# Nanobody design against a Stackebrandtia phenazine biosynthesis protein

Target, phenazine biosynthesis protein from Stackebrandtia: MTHPSPRQVWEACVNAAITGDIAAQTAFYAEDAVLEFPFLFADGLPNRFEGRAAIGEFFAAMQSGVGATGVRVDRENSTLTLHDTTDPEVLIAEIELAVEPAGTSRYVQVVRVRDGQIVSMRDYFAGAVTGIVTGILREAR

Starting nanobody (VHH), numbered sequentially along the chain: EVQLVESGGGLVQAGGSLRLSCVASGITLSKRLLAWYRQPPGNERDWVATIVNDIILYADSVKGRFTVSRDNAKNTLYLQMNSLEPEDTATYYCWDTKDDIWGQGTLVTVSS

A model of the two together, with the target as the first chain:
Amino acid sequence: MTHPSPRQVWEACVNAAITGDIAAQTAFYAEDAVLEFPFLFADGLPNRFEGRAAIGEFFAAMQSGVGATGVRVDRENSTLTLHDTTDPEVLIAEIELAVEPAGTSRYVQVVRVRDGQIVSMRDYFAGAVTGIVTGILREAR
Amino acid sequence: EVQLVESGGGLVQAGGSLRLSCVASGITLSKRLLAWYRQPPGNERDWVATIVNDIILYADSVKGRFTVSRDNAKNTLYLQMNSLEPEDTATYYCWDTKDDIWGQGTLVTVSS
């Protein structure tokens, strides 16, 4: 049985995130998927979310919290470069996100897609993005 | 009970068009990830298209010829198939990924 490719799934998920469609963004994750932030080392905050339900709650919190910050993504000056790997399930994304007023943020995602669904998302953000995410998570507590 | 029922299949000449319907009961199709699959005679099921809200994905073999749409008021998913080729001959299924529910399928035969 064939499925959507890992590239198609990842791109669709990114498009859902950009448009703020949490339901669509979450639907591309497997029921038992894991979302991780390997560079997030903030005392008392989670850096791992297990299962589609927990991942969806995180996305909803991020959408609500980012809206309150006044941070804006400059899509024309942002780039996404996707690399296939020798493992057909695994992709690496290089992300250059132009954000006003903070400037450019660069980070990497390592994504495993199985049977048309994201089963693992490791989001290696750092710098200013870490501050935004930790601020939102602390307010949601 | 959740059910998906496909219809609209039939015999069509190459170059022709058909529109398939998938009517859902027991669930609301809005905000669900739904897919069209097809099974050619004697072969495995192949992915055709996926839709969730405004996001639509197509298999390369049908891109530009097939269009997915949805009518939330009728709880119905559509597949518009244009420029049909004999290789499009298959039983077409709709699928709800969340509940792992398949329809019974509708047969499309494309003659040369």

Every structure and binding effect described here is predicted by computation, not measured.

Design 1. The binder takes two swaps, L to V at position 29 in CDR1 and D to K at position 54 in CDR2. Predicted binding is weaker than for the starting design, which remains the reference, the best design so far. Neither position holds a steady contact with the target before or after, so the contacts do not explain the loss.

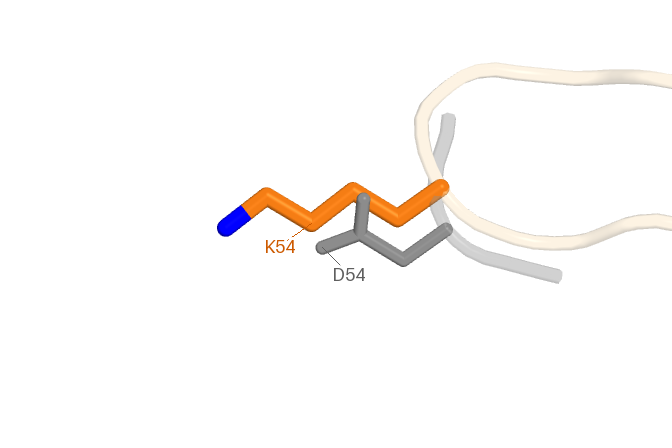
D to K at position 54, old side chain gray and new one orange, with no target residue (blue in close-ups) near enough to draw. The close-ups each come from a single predicted structure, whose polar contacts are dashed; the text goes by what most predictions agree on, which may be fewer bonds.

Design 2. With L to I at position 33 in CDR1 and I to P at position 55 in CDR2, the design ranks far lower. In the reference, binder L33 rests on target A27 and F28, and binder I55 on target A12 and A16. The variant cannot be placed on the target with confidence. Proline may distort CDR2, and isoleucine may fit less well at 33, but this design cannot separate the effects.

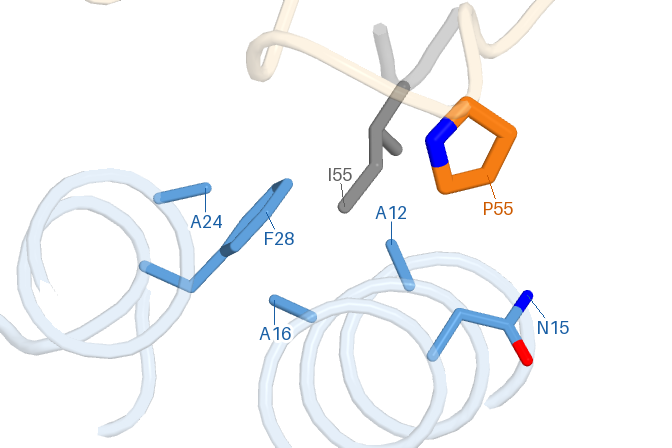
I to P at position 55, laid onto the reference pose, with target A12, N15, A16, A24 and F28.

Design 3. A single swap, I to L at position 55, is predicted to be harmful. Isoleucine lies against the target's helical A12 and A16, whereas leucine leaves the binding pose uncertain. The two side chains are equal in size and similarly nonpolar, so the point at which they branch probably matters.

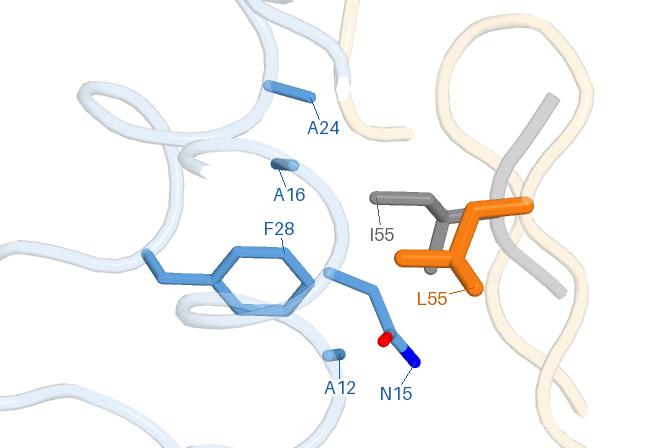
I to L at position 55, beside target A12, N15, A16, A24 and F28.

Design 4. I to V at position 55 is predicted to be harmless, but it brings no gain and is not kept. Binder V55 still touches target A12 and trades A16 for F28. Like isoleucine, valine branches next to the backbone, which may be why it is tolerated better than leucine.

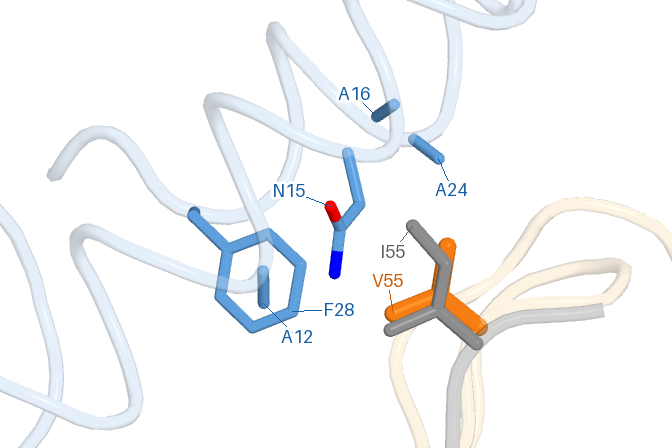
I to V at position 55, with target A12, N15, A16, A24 and F28.

Design 5. Together, S to D at position 30 in CDR1 and D to A at position 99 in CDR3 are expected to enhance affinity, and this design becomes the reference. The swaps move a negative charge from one loop to another. Neither site engages the target steadily in either form, so no direct contact accounts for the gain.

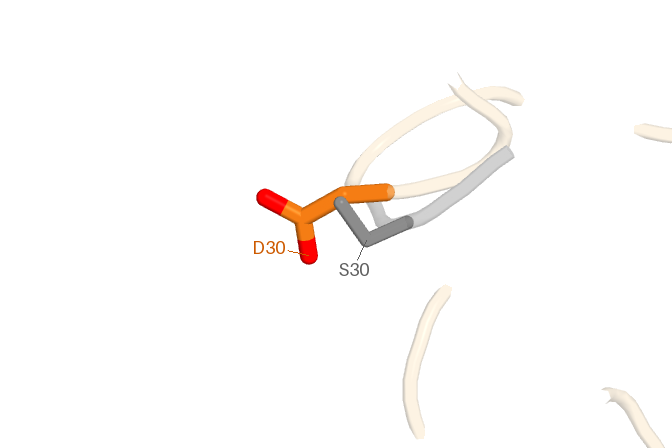
S to D at position 30, with no target residue close enough to show.

Design 6. V to F at position 52 in CDR2 and K to E at position 98 in CDR3 make predicted binding much weaker. In the reference, binder V52 sits against target A24 and F28, while binder K98 only grazes target R52. No reliable pose emerges for the variant. A phenyl ring may be too bulky for valine's place, although the charge reversal could also contribute.

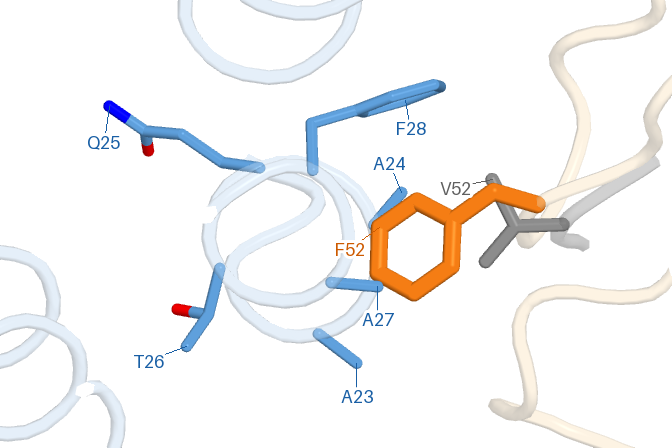
V to F at position 52, laid onto the reference pose, with target A23 through F28.

Design 7. This design combines V to T at position 52 with L to G at position 57, both in CDR2, and ranks far lower. The reference's V52 covers target A24 and F28, and its L57 covers target Q8 and A12. The variant has no dependable pose. Threonine brings a hydroxyl to a nonpolar patch and glycine removes a side chain entirely, so either could be responsible.

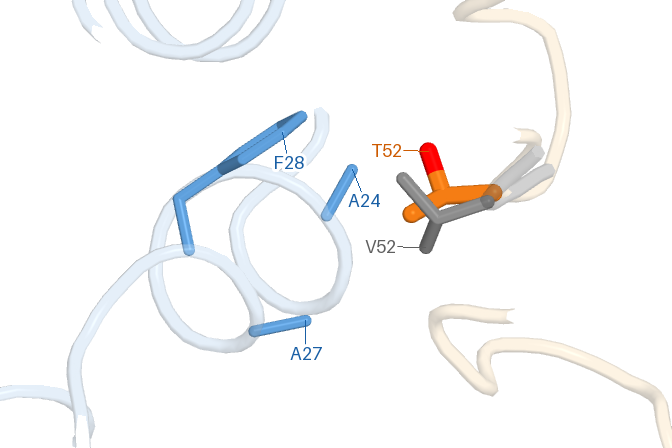
V to T at position 52, near target A24, A27 and F28.

Design 8. After K to N at position 31 in CDR1, predicted binding is stronger, and the swap joins the reference. Both side chains lean on target A23. A short, neutral amide may suit this small nonpolar neighbour better than a long, charged lysine, though the unchanged contact leaves the reason open.

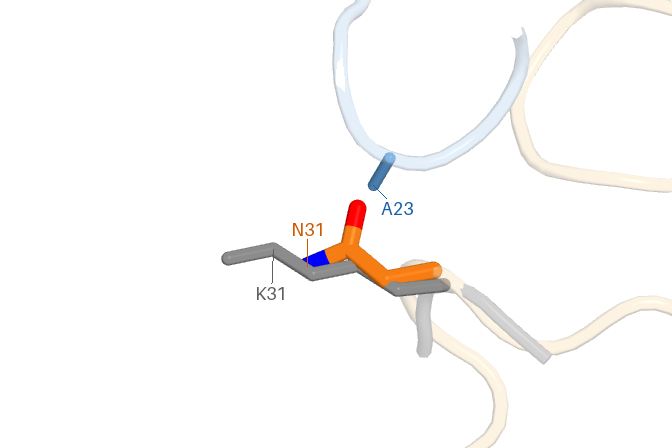
K to N at position 31, next to target A23.

Design 9. I to L at position 55, now made in the updated reference, is again expected to reduce affinity. Here binder I55 reaches target A12, A16 and F28. Leucine loses A16, and nearby binder L57 loses target Q8. Valine also gave up A16 without penalty, so the cost more likely comes from leucine's shape unsettling the neighbouring packing.

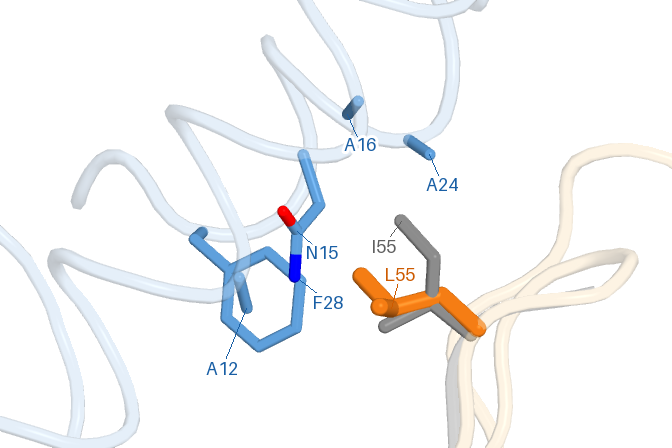
I to L at position 55, among target A12, N15, A16, A24 and F28.

Design 10. Pairing N to S at position 31 with L to K at position 57 is predicted to be very harmful. The binder adopts a different pose, in which position 31 no longer holds target A23. Binder L57 had met target Q8, A12 and F28, while K57 lies against A27 and F28. A charge in this largely nonpolar site plausibly drives the shift, but neither swap is tested alone.

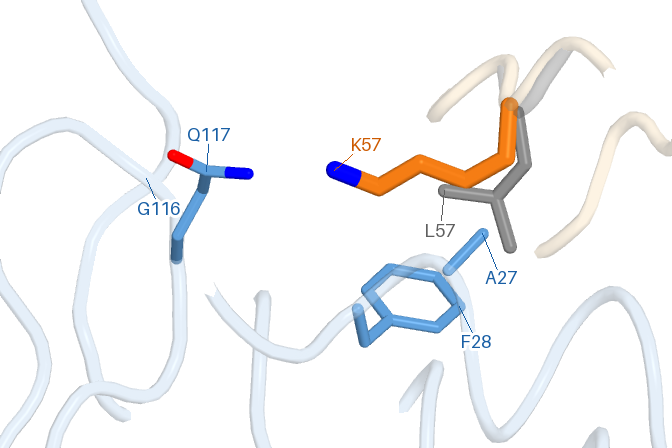
L to K at position 57, with the old binder laid onto the new pose, near target A27, F28, G116 and Q117.

Design 11. A to D at position 99 restores the starting residue and leaves predicted binding about the same, so the reference keeps A99. Neither residue has a lasting contact with the target. This hints that binder D30 supplied the gain in design 5, although position 31 has changed since then.

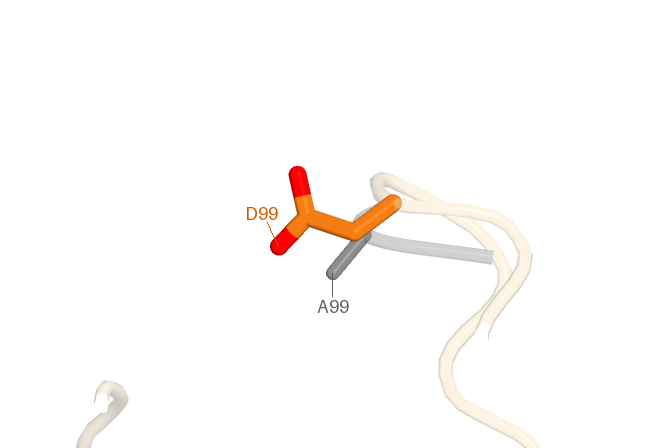
A to D at position 99, with no target residue within drawing range.

Design 12. With I to Y at position 55 and Y to N at position 58 in CDR2, the design ranks about level with the reference, and neither swap is kept. Binder Y55 leaves target A12, spreads over N15, A16, D21, A24 and F28, and hydrogen-bonds to T19. Position 58 still bonds to target Q8 through its backbone. Elsewhere, binder Y37, N53 and L57 gain packing against target H3, A24 and V9 respectively, while binder L33 loses target A27. The wider footprint brings no net benefit, perhaps because gains and losses cancel.

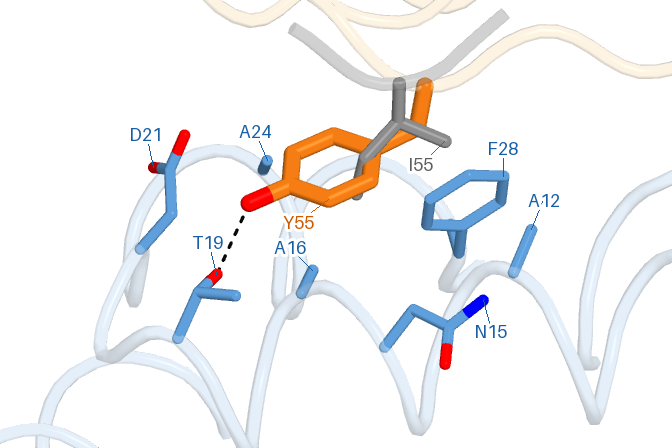
I to Y at position 55, with target A12, N15, A16, T19, D21, A24 and F28.

Design 13. T to Q at position 97 in CDR3 is predicted to be helpful and is carried into the reference. Threonine has no steady partner, whereas glutamine hydrogen-bonds to the backbone of target A27 and to Q117 on a target strand. Binder framework residue D46 also gains a hydrogen bond to target T2. The longer side chain probably brings its amide to polar groups that threonine cannot reach.

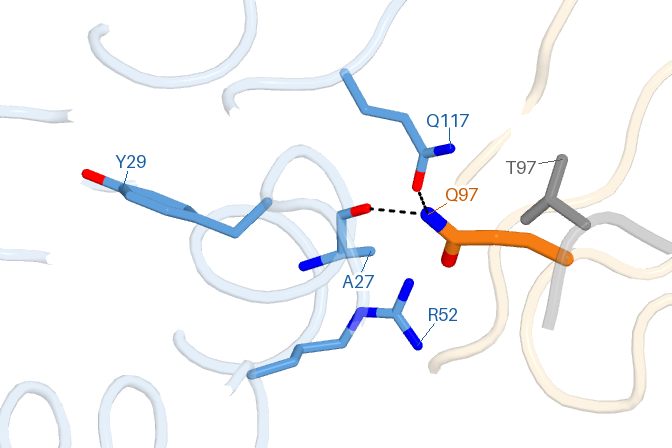
T to Q at position 97, with target A27, Y29, R52 and Q117.

Design 14. V to I at position 52 is expected to leave affinity essentially unchanged, and valine stays. Both residues nestle against target A24 and F28. The site seems to have room for an extra carbon but offers it no new partner.

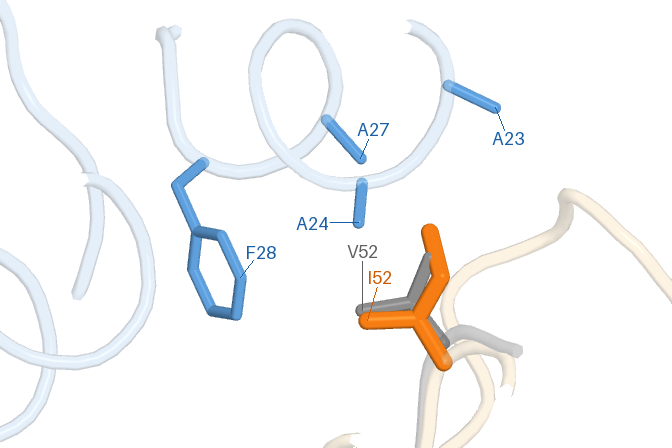
V to I at position 52, beside target A23, A24, A27 and F28.

Design 15. Two CDR1 swaps, N to A at position 31 and L to I at position 33, give weaker predicted binding. Binder A31 only brushes target A23, while I33 retains target A27 and F28. Further away, the hydrogen bonds from binder Y37 to target H3 and from binder D46 to target T2 disappear, and binder I55 loses target F28. The pair may subtly change how the binder sits, but neither swap can be singled out.

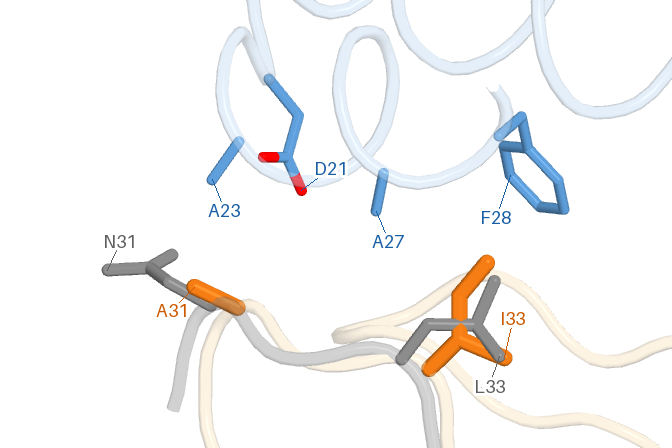
L to I at position 33 and N to A at position 31, with target D21, A23, A27 and F28.

The best overall is design 13, which ranks far higher than the start and has a confidently predicted interface. It carries D30, N31, Q97 and A99.

Final nanobody: EVQLVESGGGLVQAGGSLRLSCVASGITLDNRLLAWYRQPPGNERDWVATIVNDIILYADSVKGRFTVSRDNAKNTLYLQMNSLEPEDTATYYCWDQKADIWGQGTLVTVSS

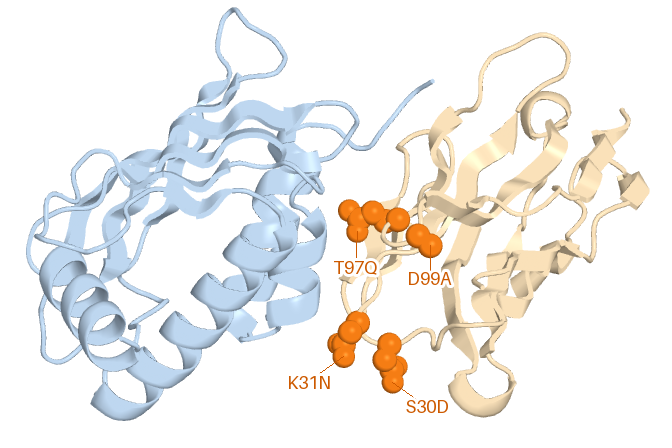
The final complex, with the target pale blue, the binder pale orange and the side chains that differ from the start as orange spheres.

For this target, the predictions favor a nonpolar core of binder L33, V52, I55 and L57 over the helical surface formed by target A12, A16, A24, A27 and F28. Positions 52 and 55 each accept valine or isoleucine, and 55 also tolerates tyrosine when paired with N58. Around that core, neutral amides are favored at binder 31, beside target A23, and at 97, where glutamine reaches the target's A27 backbone and Q117.

The modelled interface also includes hydrogen bonds from binder N53 to target D21 and from the binder's Y58 backbone to target Q8. Framework residues Y37, E44, R45, D46, W47 and W102 hold the target's N-terminal segment, M1 to P4, although no swap tests them or N53.

The predictions argue against leucine at 55. They also caution against proline at 55, phenylalanine or threonine at 52, glycine or lysine at 57 and isoleucine at 33, though each of these appears only alongside another swap.